The target is a bacterial mRNA interferase.

Target sequence: MERGEIWLVSLDPTAGHEQQGTRPVLIVTPAAFNRVTRLPVVVPVTSGGNFARTAGFAVSLDGAGIRTTGVVRCDQPRTIDMKARGGKRLERVPEAIMDDVLGRLATILT

Starting nanobody (VHH), numbered sequentially along the chain: QVQLQESGGGLVQPGGSLRLSCAASGTGASLDDMGWYRQAPGKERELVASIYGGDSTYYAESVEGRFTISRDNVKNTLYLQMNSLKPEDTAMYYCRDEDSGSWGQGTQVTVSS

Predicted structure:
């Protein structure tokens, strides 16, 4: 598991406003961290995400030249156990997308 | 609230085909992030096929090459075309709207000689 990989995984169970369901997620933590902890931090990809879109936390995957579409909602980073959840690797985002996502996460965390 | 209704299940012989339908209605219904799940007796519910990001698809290994997920946005209906059915495909099949978390009531598929 490496930063920039998209995996299909269930985010359930969830509560309240948490993004739920089986969907693509983007790994934002580096491979060394993921290998040691087995707990990557991910951000969900969704066709919805109205709040994230209007509040400036959404990074579109449309037109990025990859198969996965929708938006990366940077307002809901989650730590998950990818192996225990049975996640499946799909593809990798372009570096420009990853840089944008990291920039938006930085505004939330700093 | 999104409402989902499955149909098209039934009894079929091994090697046969069925097409499941999932009609979506209600406020906020869309077919952009949808899944077909199944649950066999005594087993946990498992993901069979998914549409995500509107047009991208995923299939469980056990059904890849035999099942096809698709949608009709005019009819607001999700489909699962199931070919080359095997006894191990016997299960209750559910559709799910992954954004709302809504489930259908399920449709039974039984593959038996």
């Amino acid at each position: 598991m490496e930063r920039g990989e998209i995996w299909l995984v269930s985010l359930d169970p969830t509560a309240g406003h948490e993004q739920q369901g089986t969907r693509p997620v983007l790994i934002v933590t580096p491979a060394a961290f993921n290998r040691v902890t087995r707990l990557p931090v991910v951000v969900p990809v969704t066709s919805g995400g109205n709040f994230a879109r209007t509040a400036g936390f959404a990074v579109s995957l449309d037109g990025a030249g990859i198969r996965t579409t929708g938006v990366v909602r940077c307002d809901q980073p989650r730590t998950i156990d990818m192996k225990a959840r049975g996640g499946k690797r799909l593809e990798r985002v372009p570096e420009a997308i990853m840089d944008d996502v990291l920039g938006r996460l930085a505004t939330i965390l700093t | 609230q999104v409402q989902l209704q499955e149909s098209g299940g039934g009894l079929v012989q091994p090697g046969g085909s069925l097409r499941l339908s999932c009609a979506a209605s209600g406020t906020g219904a869309s077919l952009d992030d949808m899944g077909w799940y199944r649950q066999a007796p005594g087993k946990e519910r498992e993901l069979v096929a998914s549409i995500y990001g509107g047009d991208s698809t995923y299939y469980a290994e056990s059904v890849e090459g035999r099942f096809t997920i698709s949608r009709d946005n005019v009819k607001n209906t999700l489909y699962l075309q199931m070919n080359s059915l095997k006894p191990e495909d016997t299960a209750m099949y559910y559709c799910r709207d992954e954004d709302s978390g809504s489930w259908g009531q399920g449709t039974q598929v039984t593959v038996s000689s």

All structures and effects on binding described here were predicted by computer, not measured at the bench.

The first candidate carried p.Glu98Asp in the binder's CDR3 and ranked lower than the starting design. Glu98 had rested against target Gly21 and Thr22, with its side chain hydrogen-bonded to the Thr22 backbone and its own backbone to Arg23. The mutant could not be placed reliably on the target. Aspartate keeps the charge but is one methylene shorter, so reach may have been the problem.

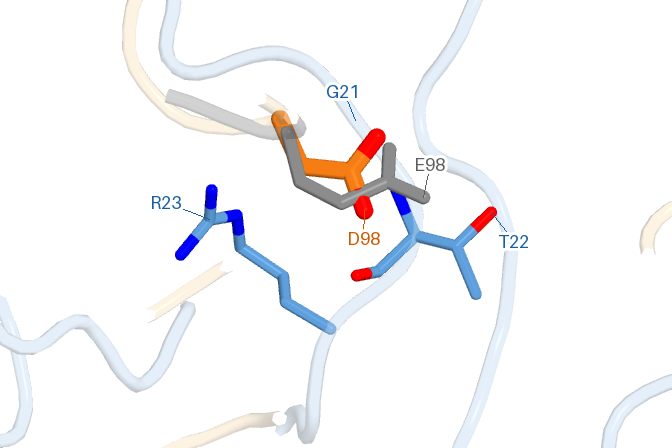
Binder p.Glu98Asp beside target Gly21, Thr22 and Arg23, with the old side chain in gray, the new one in orange and target residues in blue. Only one of the repeated predictions is pictured each time, with dashes for its possible hydrogen bonds; the text follows the consensus of the predictions, so the two can differ.

Next door, p.Asp99Thr was also disfavored by the calculation. Asp99 had formed a salt bridge with target Arg23 and a hydrogen bond with Thr46, while its backbone bonded to Gln20. Threonine can make hydrogen bonds but has no charge to offer arginine. That was a plausible cost, although the mutant's pose was too uncertain to confirm it.

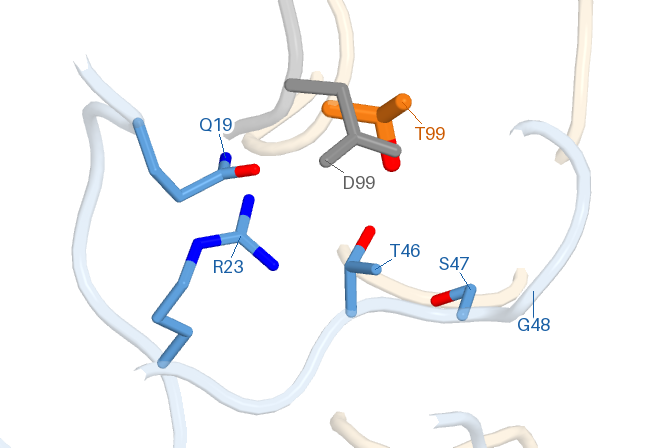
Binder p.Asp99Thr with target Gln19, Arg23, Thr46, Ser47 and Gly48.

In CDR2, p.Gly54Thr left the ranking about where it was. The glycine had only grazed target Ser47 and Thr69, whereas the threonine bonded to Thr69 through its backbone. Meanwhile, binder Gly53 lost its own bond to Thr69, Asp33 lost its bond to the Ser47 backbone, and Tyr52 came away from Thr68. This looked like an even trade, and the starting design remained the incumbent.

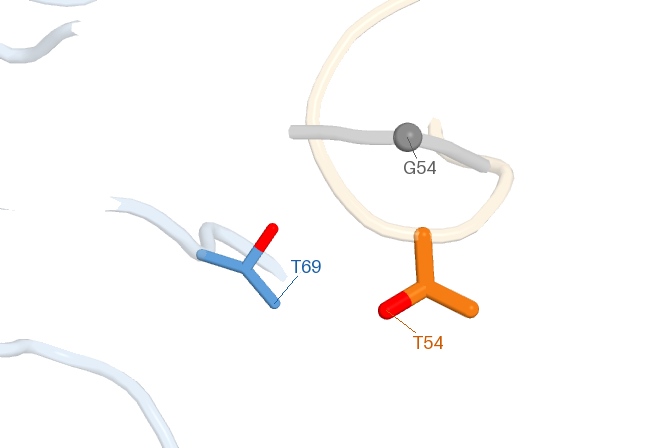
Binder p.Gly54Thr near target Thr69, with the old binder overlaid on the new pose.

Combining p.Ser56Gln with p.Asp99Ser gave a lower rank. Binder Ser56 in CDR2 had hydrogen-bonded to the backbone of target Arg67, and glutamine puts its polar group farther out. Serine at 99 again removed the charge facing Arg23. No dependable complex emerged, and the two effects could not be separated.

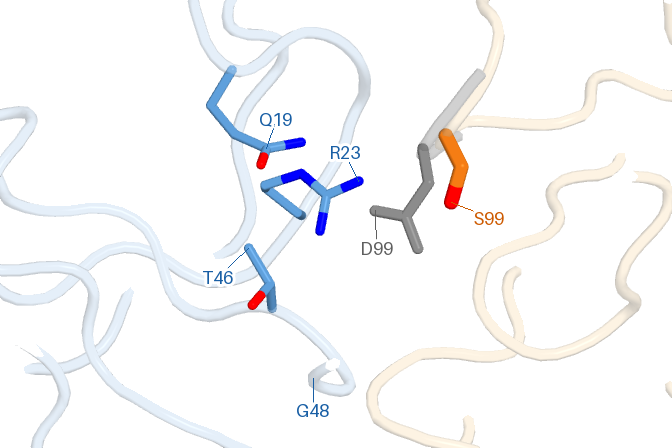
Binder p.Asp99Ser with target Gln19, Arg23, Thr46 and Gly48.

With p.Ser56Leu alone, the calculation showed no real preference. Leucine gave up the bond to target Arg67 and only brushed that residue, Thr68 and Leu90. Binder Tyr52 traded its contacts with Thr68 and Leu90 for packing and a hydrogen bond at Thr46. Framework Leu47 also met target Thr22, while binder Asp32 left Ser47. The serine's hydrogen bond therefore seemed dispensable, and the incumbent stayed.

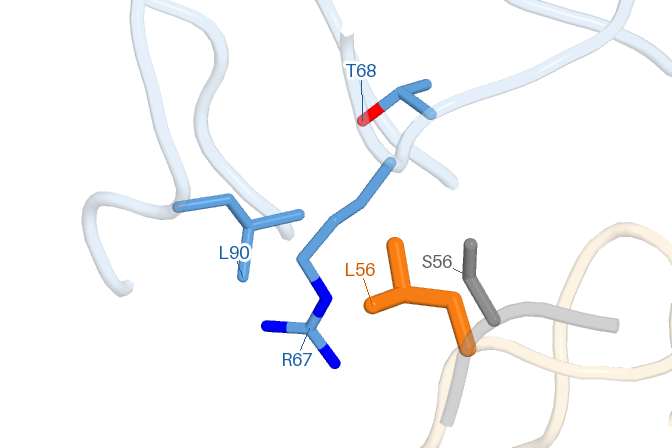
Binder p.Ser56Leu with target Arg67, Thr68 and Leu90.

The CDR3 pair p.Glu98Asp and p.Ser100Ala ranked below the incumbent, without a trustworthy pose. Binder Ser100 had bonded to target Gln20 through its backbone, which alanine could in principle still do. Since the shorter acid at 98 had already been disfavored alone, this said little about alanine.

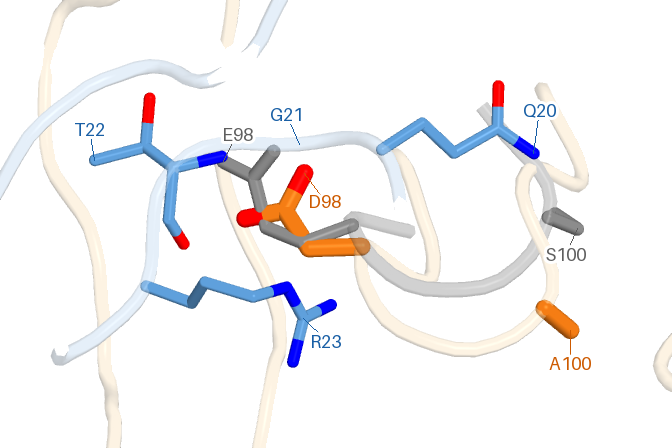
Binder p.Glu98Asp and p.Ser100Ala with target Gln20, Gly21, Thr22 and Arg23.

The calculation disfavored p.Ser56Val together with p.Tyr58Ile. Binder Tyr58 had lain against target Leu8 and Lys88, and a flat ring suits the nonpolar parts of such side chains. Isoleucine is shorter and branched, and valine at 56 lacks the hydroxyl that bonded to Arg67. The model left the docking unresolved, so either might have contributed.

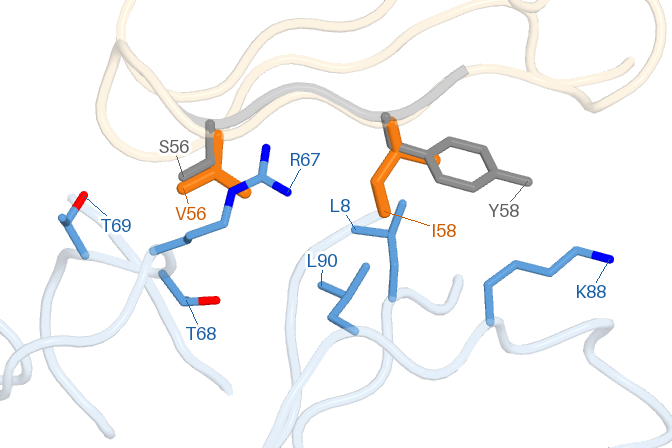
Binder p.Ser56Val and p.Tyr58Ile, overlaid on the earlier pose, with target Leu8, Arg67, Thr68, Thr69, Lys88 and Leu90.

Pairing p.Thr57Gln with p.Tyr58Ile likewise ranked lower and gave no settled binding mode. Binder Thr57 had made only glancing contact with target Arg67. Losing the ring at 58 was common to this candidate and the previous one, making it the natural suspect, though that mutation was never tested alone.

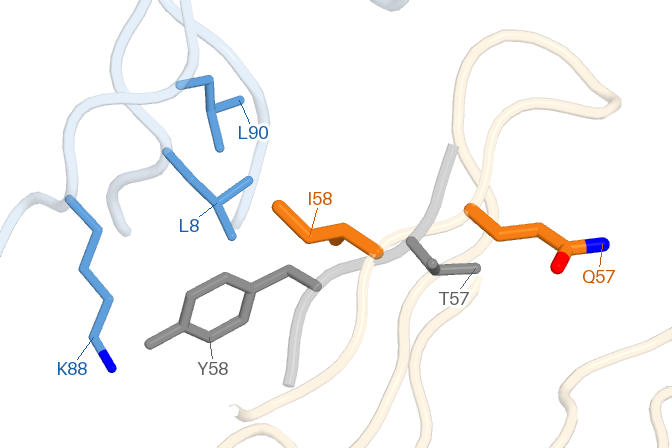
Binder p.Thr57Gln and p.Tyr58Ile with target Leu8, Lys88 and Leu90.

A candidate with p.Gly53Val and p.Arg96Ser fell below the incumbent. Binder Gly53 had bonded to target Thr69 through its backbone, and Arg96 in CDR3 had formed a salt bridge with Asp12. Valine could crowd a close backbone approach, and serine cannot replace the positive charge. Without a reliable structure, both explanations remained inferences.

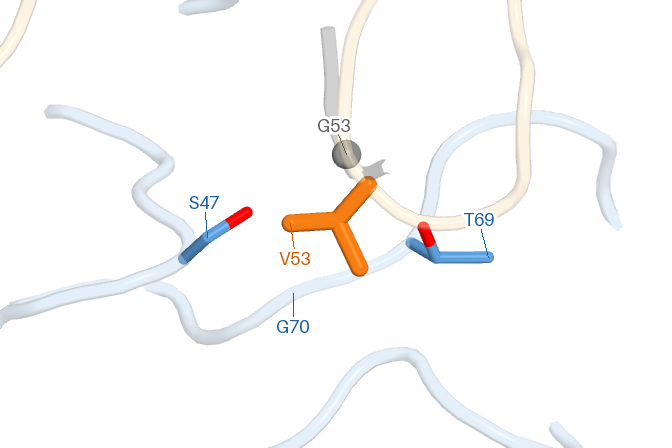
Binder p.Gly53Val, overlaid on the earlier pose, with target Ser47, Thr69 and Gly70.

In CDR1, p.Asp33Glu ranked about level with the incumbent and was not kept. Like the aspartate, glutamate formed a salt bridge with target Arg23 and bonded to the Ser47 backbone. It lost the hydrogen bond to the Ser47 side chain but lay against Thr46 and Ser47. This site apparently had room for either acid.

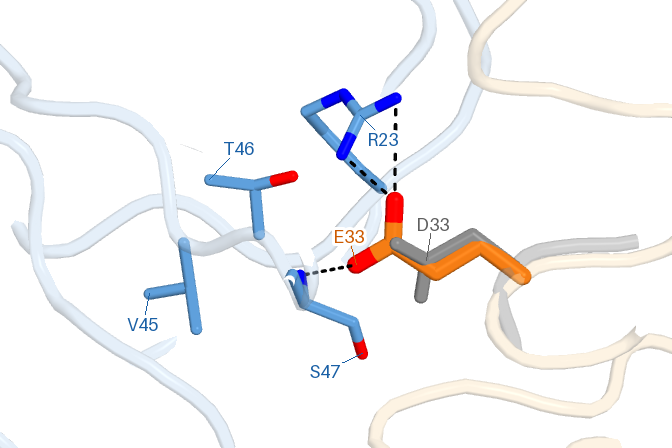
Binder p.Asp33Glu with target Arg23, Val45, Thr46 and Ser47.

Introducing p.Glu98Tyr and p.Ser100Thr lowered the rank. A bulky ring replaced the carboxylate that had bonded to the backbone of target Thr22, and a branched residue arrived beside Gln20. The position of the binder became uncertain. The result fitted a preference for glutamate at 98, but did not isolate it.

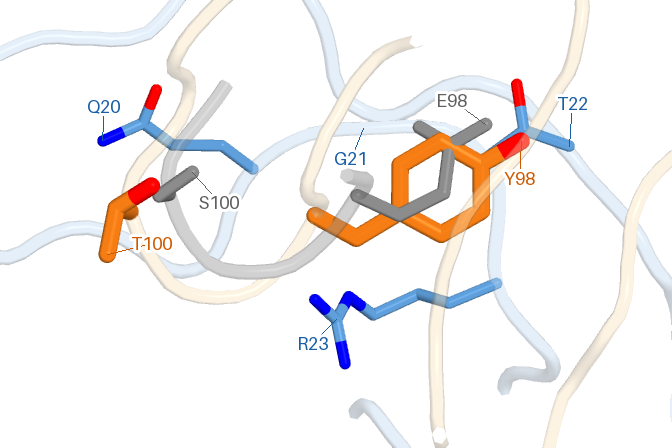
Binder p.Glu98Tyr and p.Ser100Thr with target Gln20, Gly21, Thr22 and Arg23.

The combination of p.Gly53Phe and p.Glu98Asp was strongly disfavored, and no credible pose was found. The drop was larger than with p.Glu98Asp alone, suggesting an added cost from phenylalanine. A large ring may not fit where the binder's backbone approached target Thr69.

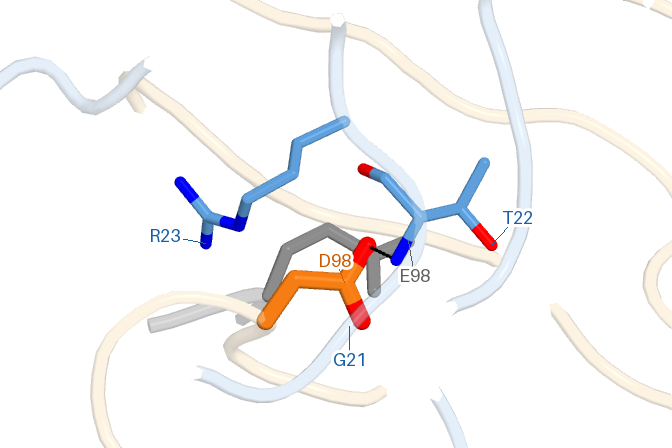
Binder p.Glu98Asp with target Gly21, Thr22 and Arg23.

The CDR2 mutation p.Tyr52Ile ranked far higher and became the new incumbent. Tyrosine had spread across target Leu8, Pro24, Thr68 and Leu90, whereas isoleucine sat against Arg23 and Pro24. Binder Ser56 gained hydrogen bonds to both the backbone and side chain of Thr69, and Asp33 settled against Ser47, although Tyr58 lost contact with Lys88. A compact hydrophobic residue suits the proline ring and the aliphatic stem of arginine, and it probably let the rest of CDR2 seat better.

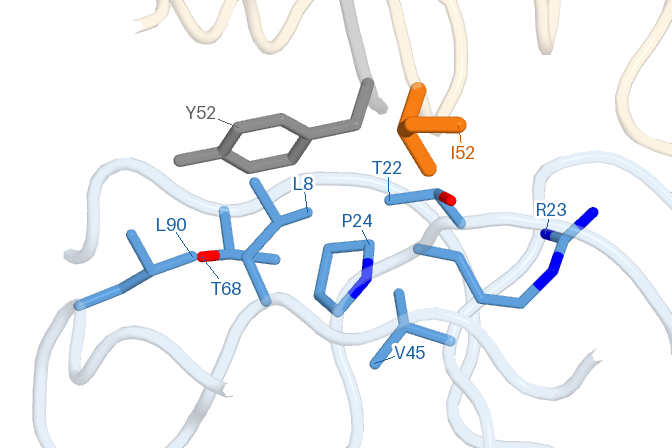
Binder p.Tyr52Ile with target Leu8, Thr22, Arg23, Pro24, Val45, Thr68 and Leu90.

Added on top of Ile52, p.Leu31Ile and p.Ser56Gly were favored by the calculation, and both were carried forward. Binder residue 31 in CDR1 had no consistent target contact before or after. Glycine at 56 gave up the serine's side-chain bonds to target Arg67 and Thr69 but kept the backbone bond to Thr69. Binder Gly53 gained a backbone-to-backbone bond with Gly70, and the Asp55 backbone bonded to Thr69, while Glu98 stopped resting on Thr22. Glycine's flexibility may have helped CDR2 follow the target loop, but an indirect effect of Ile31 could not be excluded.

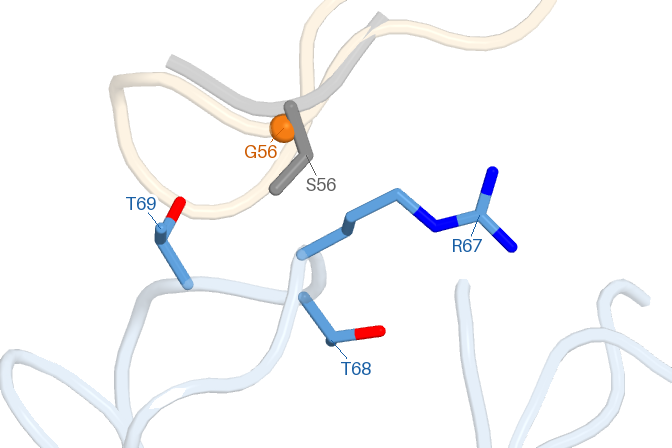
Binder p.Ser56Gly with target Arg67, Thr68 and Thr69.

Against this incumbent, p.Tyr58Phe with p.Asp99Phe ranked far lower. By now, binder Tyr58 lay against target Leu8, Pro24 and Leu90, while Asp99 bonded to Gln19 and, through its backbone, to Gln20. Position 58 lost only a hydroxyl, whereas 99 received a large hydrophobic ring in polar surroundings. The latter seemed the likelier cause, though the pair yielded no reliable structure to inspect.

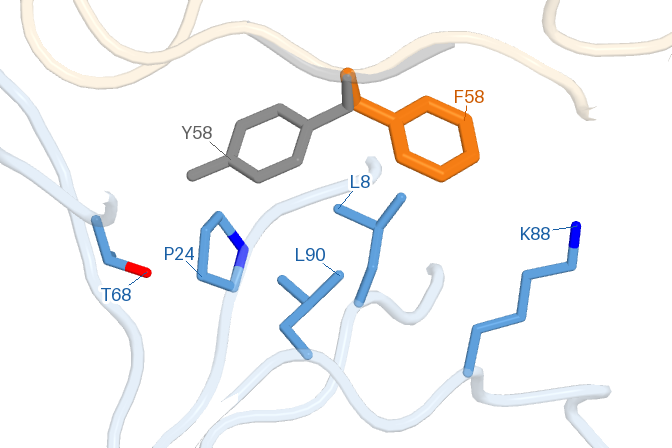
Binder p.Tyr58Phe, overlaid on the earlier pose, with target Leu8, Pro24, Thr68, Lys88 and Leu90.

A steep fall in rank followed p.Gly56Tyr with p.Asp99Ser, and the docking was again ambiguous. Tyrosine added bulk and restricted the binder's backbone beside target Thr69. Serine removed the carboxylate that had bonded to Gln19. Either could have mattered, though every candidate lacking Asp99 had been disfavored.

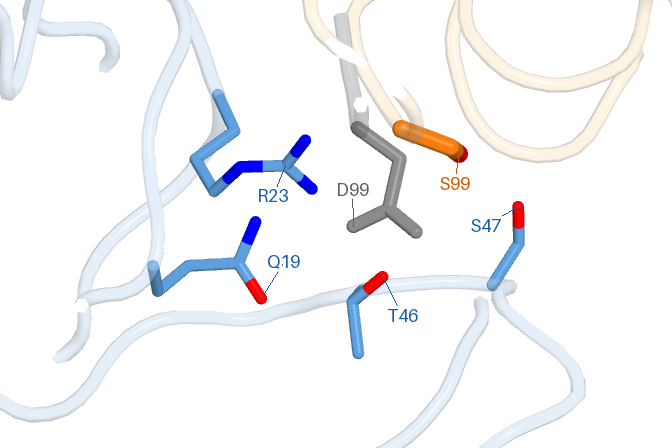
Binder p.Asp99Ser with target Gln19, Arg23, Thr46 and Ser47.

The isomer swap p.Ile52Leu ranked far below the incumbent. Leucine still sat against target Arg23 and Pro24, so its own contacts did not explain the drop. Nearby, binder Gly53 lost its backbone bonds to Thr69 and Gly70, and Asp55 lost its bond to Thr69. New backbone bonds from Gly53 to Ser47 and from Gly54 to Thr69, plus renewed contact between Glu98 and Thr22, did not compensate. Isoleucine branches closer to the backbone, and that shape may have held CDR2 in a better register.

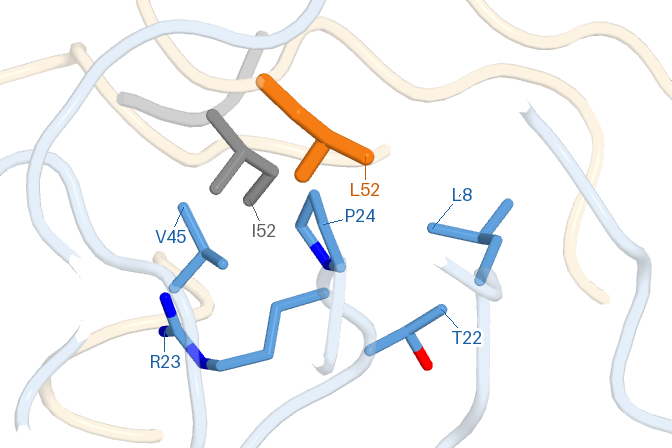
Binder p.Ile52Leu with target Leu8, Thr22, Arg23, Pro24 and Val45.

Together, p.Gly53Tyr and p.Arg96Asn were heavily disfavored. Tyrosine put a ring where the binder's backbone had bonded to target Thr69 and Gly70, and neutral asparagine could not keep the salt bridge with Asp12. Crowding and lost charge were both plausible, but the complex was too poorly defined to tell them apart.

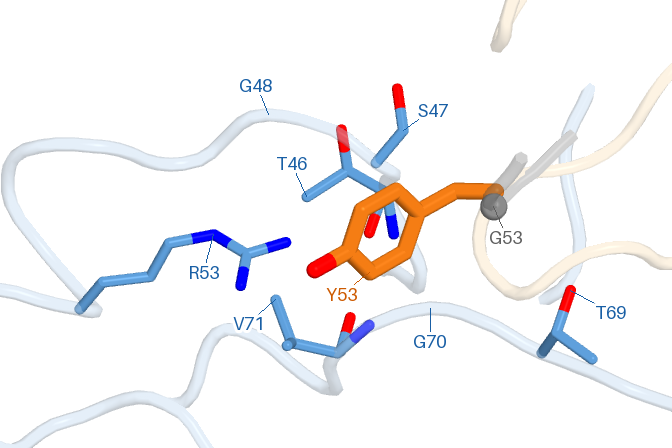
Binder p.Gly53Tyr, overlaid on the earlier pose, with target Thr46, Ser47, Gly48, Arg53, Thr69, Gly70 and Val71.

The best design overall carried p.Leu31Ile, p.Tyr52Ile and p.Ser56Gly. It ranked far higher than the start, with moderate confidence in its predicted interface.

Final sequence: QVQLQESGGGLVQPGGSLRLSCAASGTGASIDDMGWYRQAPGKERELVASIIGGDGTYYAESVEGRFTISRDNVKNTLYLQMNSLKPEDTAMYYCRDEDSGSWGQGTQVTVSS

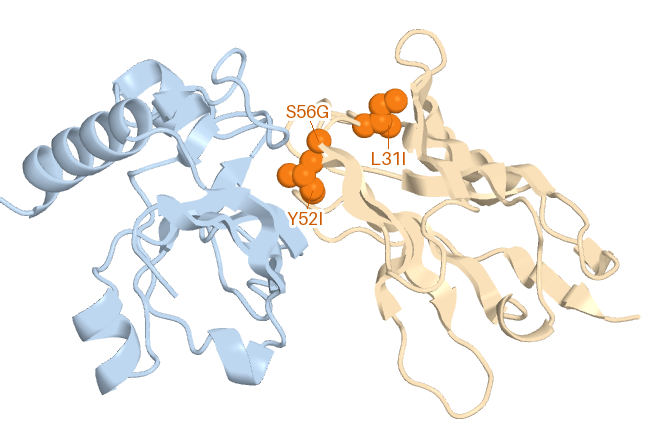
The whole final complex, with the target in pale blue, the binder in pale orange and side chains that differ from the start as orange spheres.

Against this target, the predictions favor a compact, beta-branched hydrophobic residue at binder position 52, resting on target Arg23 and Pro24. Isoleucine ranked far above both tyrosine and leucine. The rest of CDR2 works largely through its backbone, with Gly53, Asp55 and Gly56 bonding to target Thr69, and Gly53 also to Gly70. Glycine is the favored choice at 53 and 56, although the evidence for both came from paired mutations. Binder Tyr58 supplies a ring for the nonpolar patch of Leu8, Pro24 and Leu90.

Around that core, the predictions favor keeping the polar network. Binder position 33 carries an acid for target Arg23 and Ser47, and either length was tolerated in the starting design. Glu98 provides the reach to the Thr22 backbone, Asp99 bonds to Gln19, and the backbones of 99 and 100 meet Gln20. Arg96 pairs with target Asp12, and framework Tyr37, which was never varied, bonds to Thr22.

The clearest things to avoid, by these calculations, are leucine or tyrosine at 52, a shorter acid at 98 and replacing Asp99. Bulk at 53, an aromatic residue at 56, and loss of the ring at 58 or the charge at 96 also look unfavorable, but were seen only alongside other mutations.